# Fitting a helical minibinder to a bacterial ADP-ribosylation/crystallin J1 protein

A surface that mixes aromatic rings, prolines and acidic side chains poses a double problem: a binder must cover the nonpolar parts while leaving the polar groups with water or a suitable partner. The target here, a bacterial ADP-ribosylation/crystallin J1 protein, presented such a surface to a 71-residue minibinder. All structures and binding effects below were computed, and nothing was measured.

Target sequence: MRHDSATTLLYRPVNQAELDLIAASGWLEFPPRLPEQPFFYPVLNEQYAAQIARDWNVPYYGVGYVLRFAVDADYADTFPVQNVGNREHNELWVPAEELAEFNRHIVGQIEVISIFNAE

Starting binder: GLSEKERKREERKALVAFYIKAPKKLIKDLEDMYKNRKFPAAGAKSMHAVEIQRAKMVKEALEEEQRKLNQ

The predicted pose of the binder on its target:
Amino acid sequence: MRHDSATTLLYRPVNQAELDLIAASGWLEFPPRLPEQPFFYPVLNEQYAAQIARDWNVPYYGVGYVLRFAVDADYADTFPVQNVGNREHNELWVPAEELAEFNRHIVGQIEVISIFNAE
Amino acid sequence: GLSEKERKREERKALVAFYIKAPKKLIKDLEDMYKNRKFPAAGAKSMHAVEIQRAKMVKEALEEEQRKLNQ
């Protein structure tokens, strides 16, 4: 609606359990982290999310989904970008206790853009 | 008084001390898996290396925050 310009696209690879919680929110929010998880890790490019979904989630969980969502860009810029591997392995580190506010900065709905299955 | 800021700092100290335990265990488990197990798919080995690196970076970040909070 109103604001047009200042969003950034982020990606999240998820298993079926997390997808179901996101769907139950009406595709509006990510679920809170477990008590021992200090960060929520949205990733900055689709290829990295797809790699996690295909190469981690499928072998270990049977299915992997890639989600895409938009966040207010100025807000997203307040989190450090961390590279955890080769050049495309960039992600934001959102502290677990800030996830509720992070969800309020999501613009529109969280979308499923890819599905990977075990055969 | 003394002060909402100080109470939040003490709460953060406790939380960080709790959080640090998880990446320590995760690093050990992932390294054991990396060294000792066959991977279920060709790309899984590469993703284990990424997961180990992230866990180490998370541990380092939490340890640095702990040092700052304890000063």

Each variant was made from the working design, the best so far, and compared with it. Mutated positions always belong to the binder, and the residues they contact belong to the target.

## L15V and A61S

Leu15 in the binder's first helix grazed target Glu97, and Ala61 in the second grazed Trp93. With L15V and A61S, the variant ranked far worse. No reliable complex emerged, and such slight contacts did not explain the loss. Both replacements favor helices less, which may have contributed.

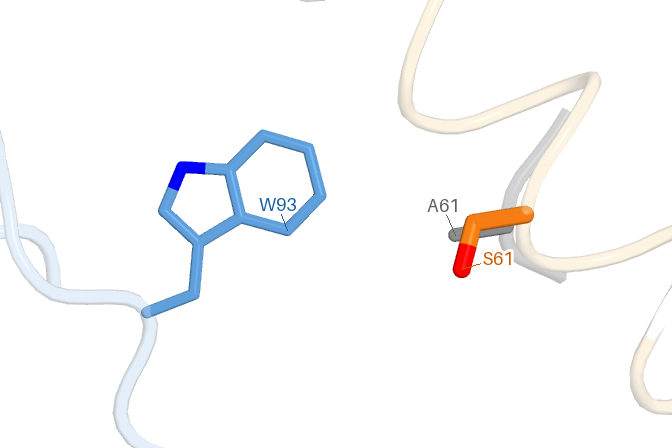
A61S near target Trp93, laid onto the earlier design's pose, with the old side chain gray, the new one orange and target residues blue. In every panel, a dashed line is a polar contact in that particular model; only those that persist from model to model count as bonds in the text.

## A41L and E51D

A41L enlarged a loop residue resting on target Pro59, while E51D shortened a second-helix residue lying against Trp56. Predicted affinity fell sharply, and the binder could not be placed with confidence. Crowding by leucine or the shorter reach of aspartate could have been responsible.

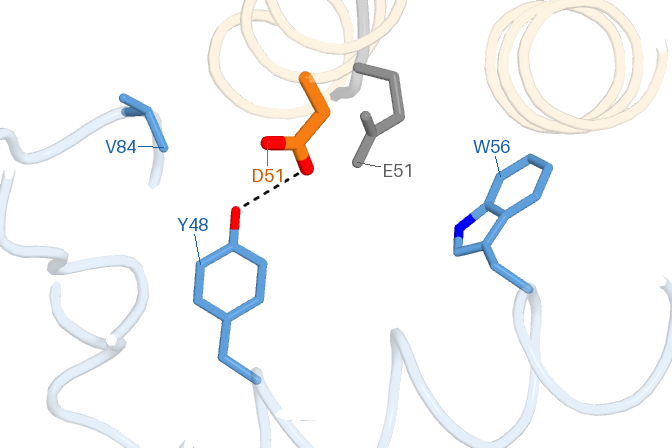
E51D with target Tyr48, Trp56 and Val84.

## M33E and Q53N

Met33 in the first helix lay against target Tyr60, and Gln53 in the second against Val84. M33E with Q53N improved predicted binding, and this variant became the working design.

Glu33 stayed against Tyr60 and added a hydrogen bond to it, while Asn53 hydrogen-bonded to the Val84 backbone. Binder Leu30 also reached Trp56, though binder Pro40 left Pro59 and Tyr60. The new hydrogen bonds plausibly helped to position both helices, but neither mutation was tested alone.

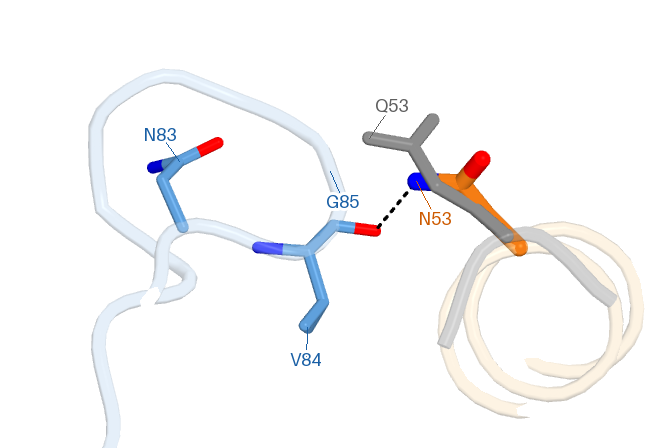
Q53N with target Asn83, Val84 and Gly85.

## F18K

F18K replaced a first-helix ring that covered target Pro35 and Glu36. Predicted binding was essentially unchanged, and the mutation was not kept. Lysine still met Pro35, suggesting that its hydrocarbon stem could stand in for the ring.

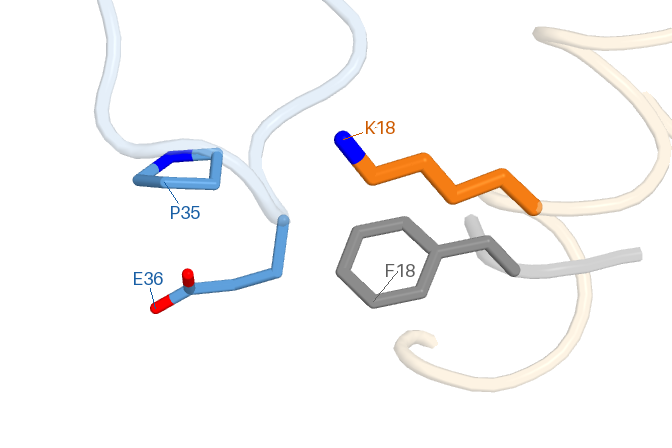
F18K beside target Pro35 and Glu36.

## P40K and M57K

P40K altered a loop residue now without a steady partner, and M57K a second-helix residue touching target Asn83, Val84 and Trp93. The variant ranked about level with the working design, which stayed in place. Lys57 retained Val84 and Trp93, probably through its long stem, while binder Leu30 lost Trp56.

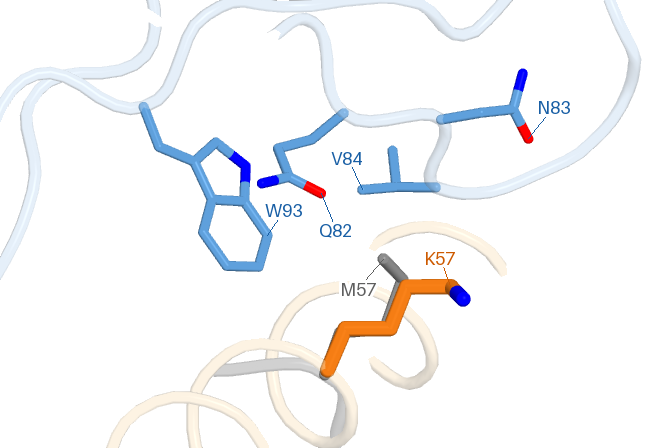
M57K with target Gln82, Asn83, Val84 and Trp93.

## A22Y and R54Y

Ala22 in the first helix touched target Glu36. Arg54 in the second lay against Tyr41 and Val84 and formed a salt bridge with Glu91. Together, A22Y and R54Y greatly reduced predicted binding and left no dependable pose. Tyrosine cannot form that salt bridge, a likely cost, though bulk at position 22 may also have hurt.

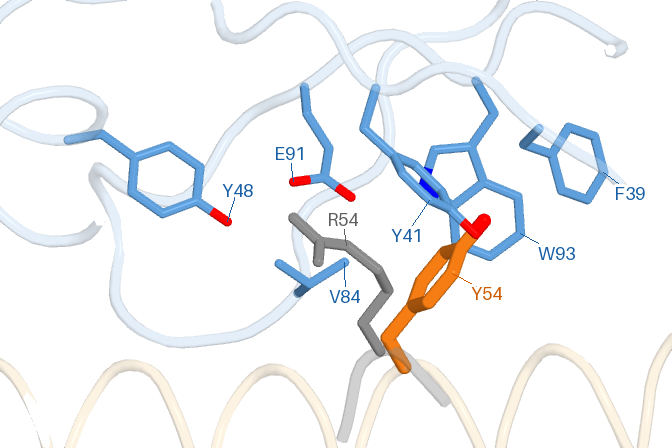
R54Y laid onto the earlier design's pose, near target Tyr41, Val84 and Glu91.

## H48W and N53W

H48W replaced a second-helix histidine that touched target Trp56 and hydrogen-bonded to Tyr60, and N53W replaced the asparagine bonded to the Val84 backbone. This pair ranked far worse. Its placement was uncertain, perhaps because large rings fitted poorly where compact polar groups had been.

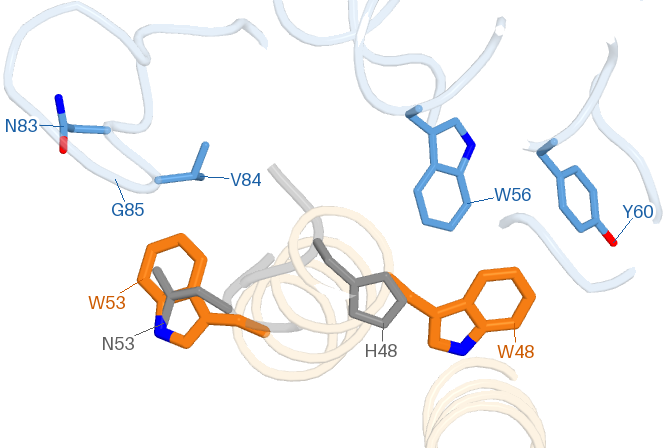
H48W and N53W with target Trp56, Tyr60 and Val84.

## R12H and V50M

Arg12 in the first helix formed a salt bridge with target Glu97, and Val50 in the second touched Val84. After R12H and V50M, predicted affinity fell.

His12 only grazed Glu97, and Met50 met Tyr48 and His89 instead of Val84. Binder Arg37 and Met47 gained Tyr60 and Trp56 respectively, while binder Leu30 lost Trp56. The added packing apparently did not repay the losses, among them the salt bridge, for which a short, mostly neutral histidine is poorly suited.

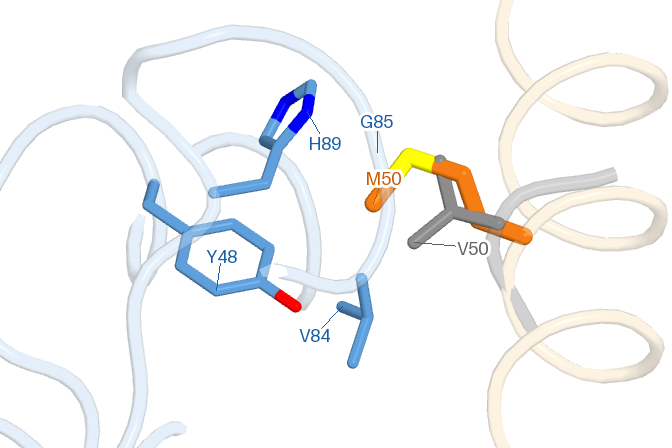
V50M with target Tyr48, Val84, Gly85 and His89.

## A44H and R54F

A44H enlarged a second-helix residue that skimmed target Asp55, and R54F removed the arginine paired with Glu91. Predicted binding was severely reduced, with no trustworthy complex. Phenylalanine offers packing surface but no charge, so it may have left Glu91 without a partner.

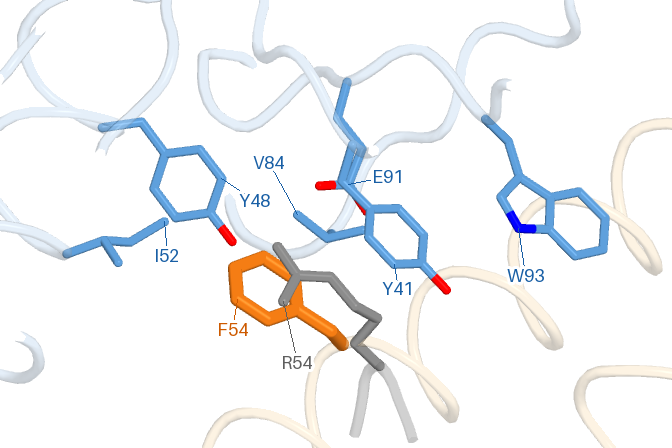
R54F among target Tyr41, Tyr48, Val84 and Glu91.

## G43K and H48R

Gly43 in the second helix hardly reached target Asp55, whereas His48 engaged Trp56 and Tyr60. The G43K and H48R variant ranked worse. Arg48 kept Trp56 but lost the hydrogen bond to Tyr60, and Lys43 came close to the target's own Arg54. The missing bond and repulsion between like charges were both plausible causes.

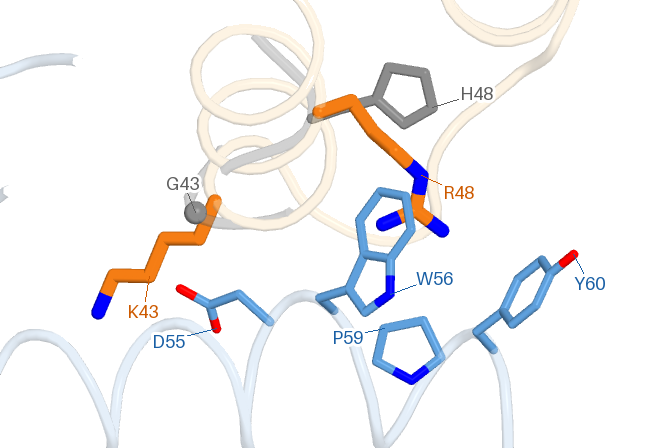
H48R and G43K with target Asp55, Trp56, Pro59 and Tyr60.

## M57Y

M57Y put a ring where methionine met target Asn83, Val84 and Trp93. Predicted affinity held roughly steady, and methionine was retained. Like lysine before it, tyrosine contacted Val84 and Trp93, suggesting that several large side chains could cover this patch.

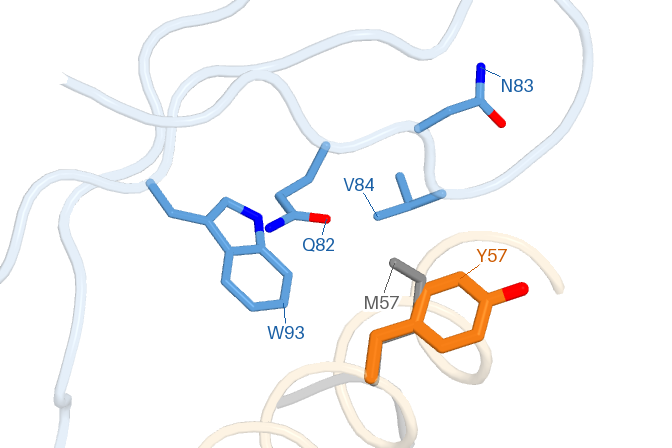
M57Y with target Gln82, Asn83, Val84 and Trp93.

## E33F and R54E

E33F removed the glutamate bonded to target Tyr60, and R54E reversed the charge facing Glu91. A steep fall in predicted affinity followed, and the model settled on no clear arrangement. Repulsion between binder Glu54 and target Glu91 was a likely contributor, possibly compounded by the lost hydrogen bond.

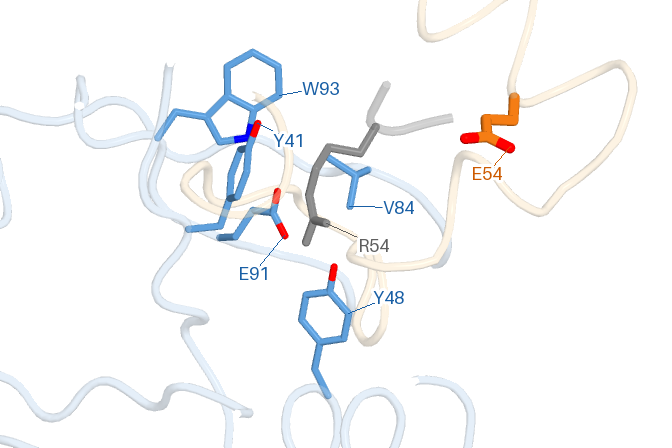
R54E laid onto the earlier design's pose, near target Tyr41, Val84 and Glu91.

## R54I and V58D

One helical turn from binder Arg54 and its salt bridge, Val58 nestled among target Phe39, Tyr41 and Trp93. Combining R54I with V58D gave a variant that ranked far worse and could not be docked reliably. The pair removed a charge that had a partner and put another among aromatic rings, where shedding water would probably be costly.

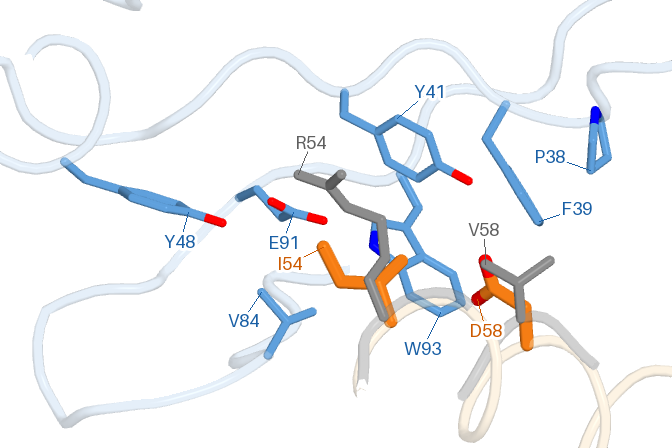
V58D and R54I laid onto the earlier design's pose, with target Phe39, Tyr41, Glu91 and Trp93.

## A44H

A44H alone replaced the alanine at the edge of target Asp55. The ranking was much the same, so alanine stayed. His44 rested on Pro59, and binder Met47 gained Trp56 as binder Leu30 lost it. This tolerance pointed to R54F as the main cause of the earlier pair's large loss.

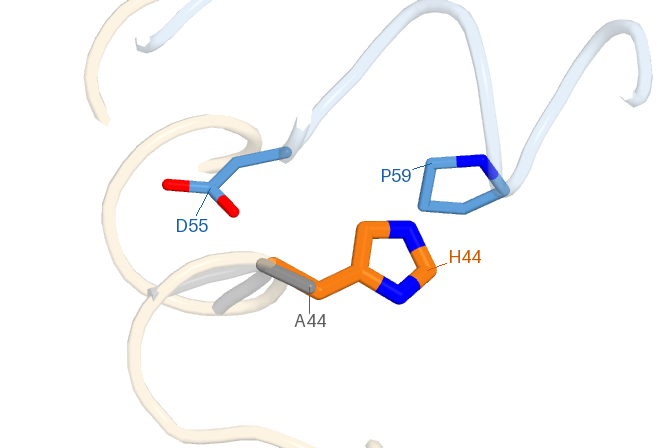
A44H beside target Asp55 and Pro59.

## F18I and A44V

F18I trimmed the residue over target Pro35 and Glu36, while A44V enlarged the one near Asp55. Predicted binding showed no clear change, and neither was adopted. Ile18 only brushed Pro35, Val44 met Asp55 and Pro59, and binder Met47 reached Trp56. Gains may have offset losses, or both positions may have mattered little.

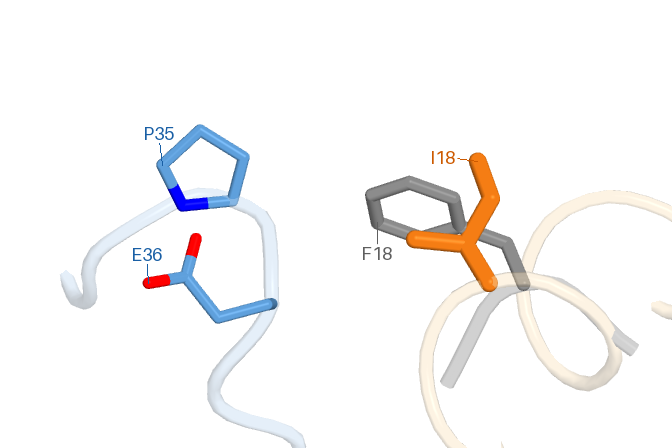
F18I beside target Pro35 and Glu36.

## R12K and H48V

R12K changed the arginine paired with target Glu97, and H48V the histidine bonded to Tyr60. Predicted binding was reduced. Despite its positive charge, Lys12 held no steady contact, and Val48 touched Trp56 without bonding to Tyr60. Arginine's reach, histidine's polar ring or both seemed to matter.

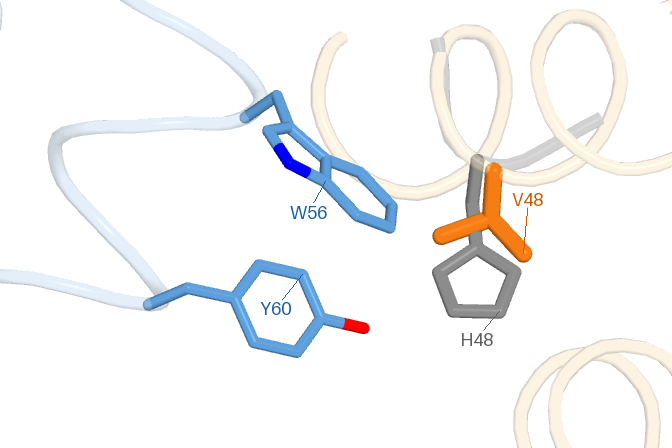
H48V with target Trp56 and Tyr60.

## F18K and H48F

F18K, at the contact with target Pro35 and Glu36, was paired with H48F, at the contact with Trp56 and Tyr60. The combination ranked worse.

Lys18 touched Pro35 and bonded to its backbone, Phe48 lay against both target rings, and binder Arg37 reached Tyr60. Because F18K alone had been neutral, H48F was the likely cause. Aromatic packing apparently could not replace histidine's ability to form a hydrogen bond.

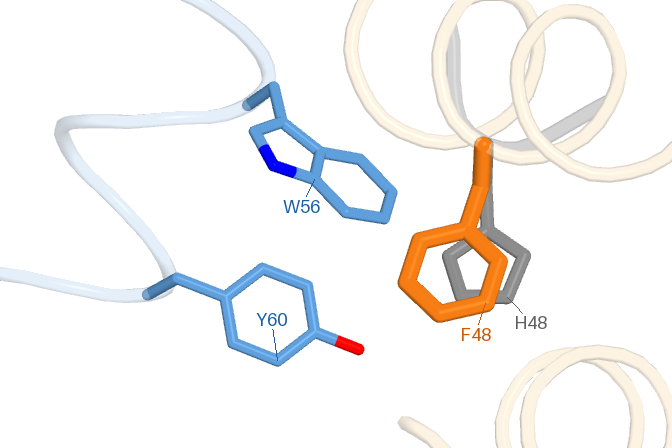
H48F with target Trp56 and Tyr60.

## E51M and L62K

In the second helix, Glu51 lay against target Trp56 and Leu62 scarcely reached Pro38. With E51M and L62K, predicted affinity rose, and both entered the working design.

Met51 covered Ile52 as well as Trp56, and Lys62 lay along Pro38 and Phe39. Binder Met47 gained target Tyr48 and binder Val58 gained Pro38, while binder Tyr19 and Ala22 lost Gln37 and Glu36 respectively. Methionine probably suited the nonpolar patch better than a carboxylate, and lysine could pack while leaving its charge in water. Their separate contributions remained unknown.

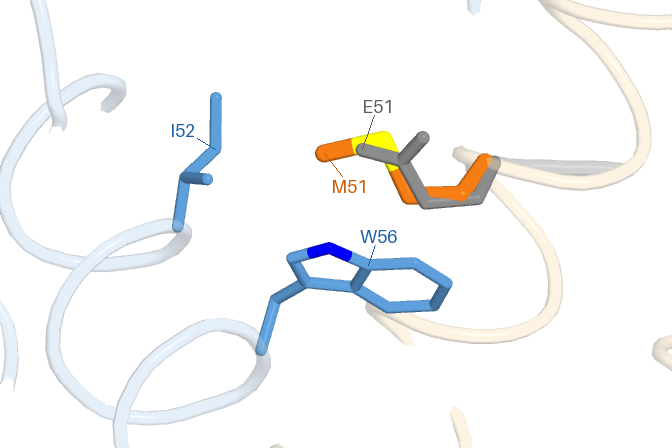
E51M with target Ile52 and Trp56.

## P23Q

P23Q replaced a first-helix proline that had no lasting target contact. The variant ranked better and became the working design. Gln23 only skimmed Glu36 and Pro38, and binder Ala22 regained Glu36. These light contacts explained little. Proline lacks the backbone amide hydrogen that a regular helix needs, so its removal may have steadied the binder itself.

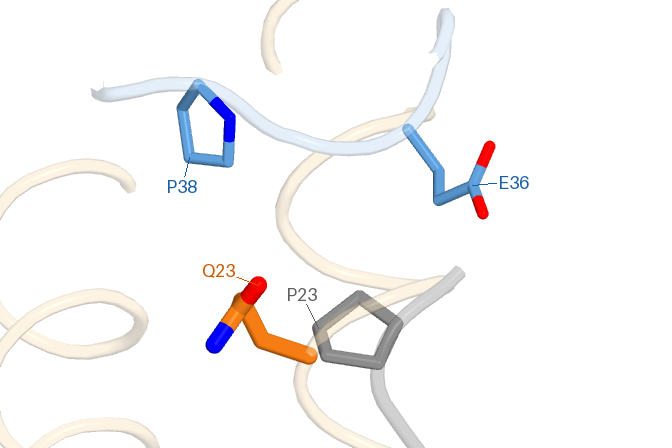
P23Q near target Glu36 and Pro38.

## M33E, Q53N, E51M, L62K and P23Q together

The best design overall carried these five mutations. It ranked far better than the start, and its interface was predicted with confidence.

Final binder: GLSEKERKREERKALVAFYIKAQKKLIKDLEDEYKNRKFPAAGAKSMHAVMINRAKMVKEAKEEEQRKLNQ

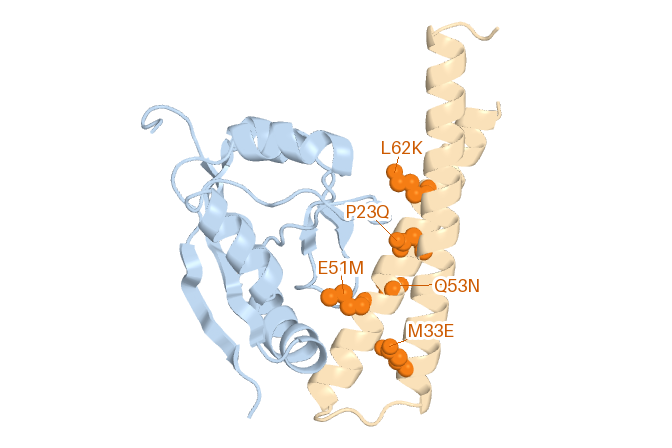
The whole final complex, with the target pale blue, the binder pale orange and side chains that differ from the start as orange spheres.

## What this target wants from a binder

The predictions favored a second helix with nonpolar side chains against the target's hydrophobic patches: binder Met47 and Met51 around target Tyr48, Ile52 and Trp56, Val50 on target Val84, and Val58 among target Phe39, Tyr41 and Trp93. Binder Lys62 extended this surface along target Pro38 and Phe39.

They also favored specific polar partners. The clearest was binder Arg54 opposite target Glu91, since every variant lacking it ranked far worse, although each carried another mutation. Binder Arg12 paired with target Glu97, Asn53 with the target's Val84 backbone, and Glu33 with target Tyr60. Histidine was preferred at binder position 48, though in the final model it simply packed against Trp56 and Tyr60, while binder Glu33 and Arg37 supplied the hydrogen bonds to Tyr60.

Binder positions 18, 44 and 57 accepted varied side chains without predicted gain. The rankings argued against proline at position 23 and, less certainly because the mutations came in pairs, against acids at 51 or 58, a positive charge at 43, and bulky rings in place of the compact polar residues at 48 and 53.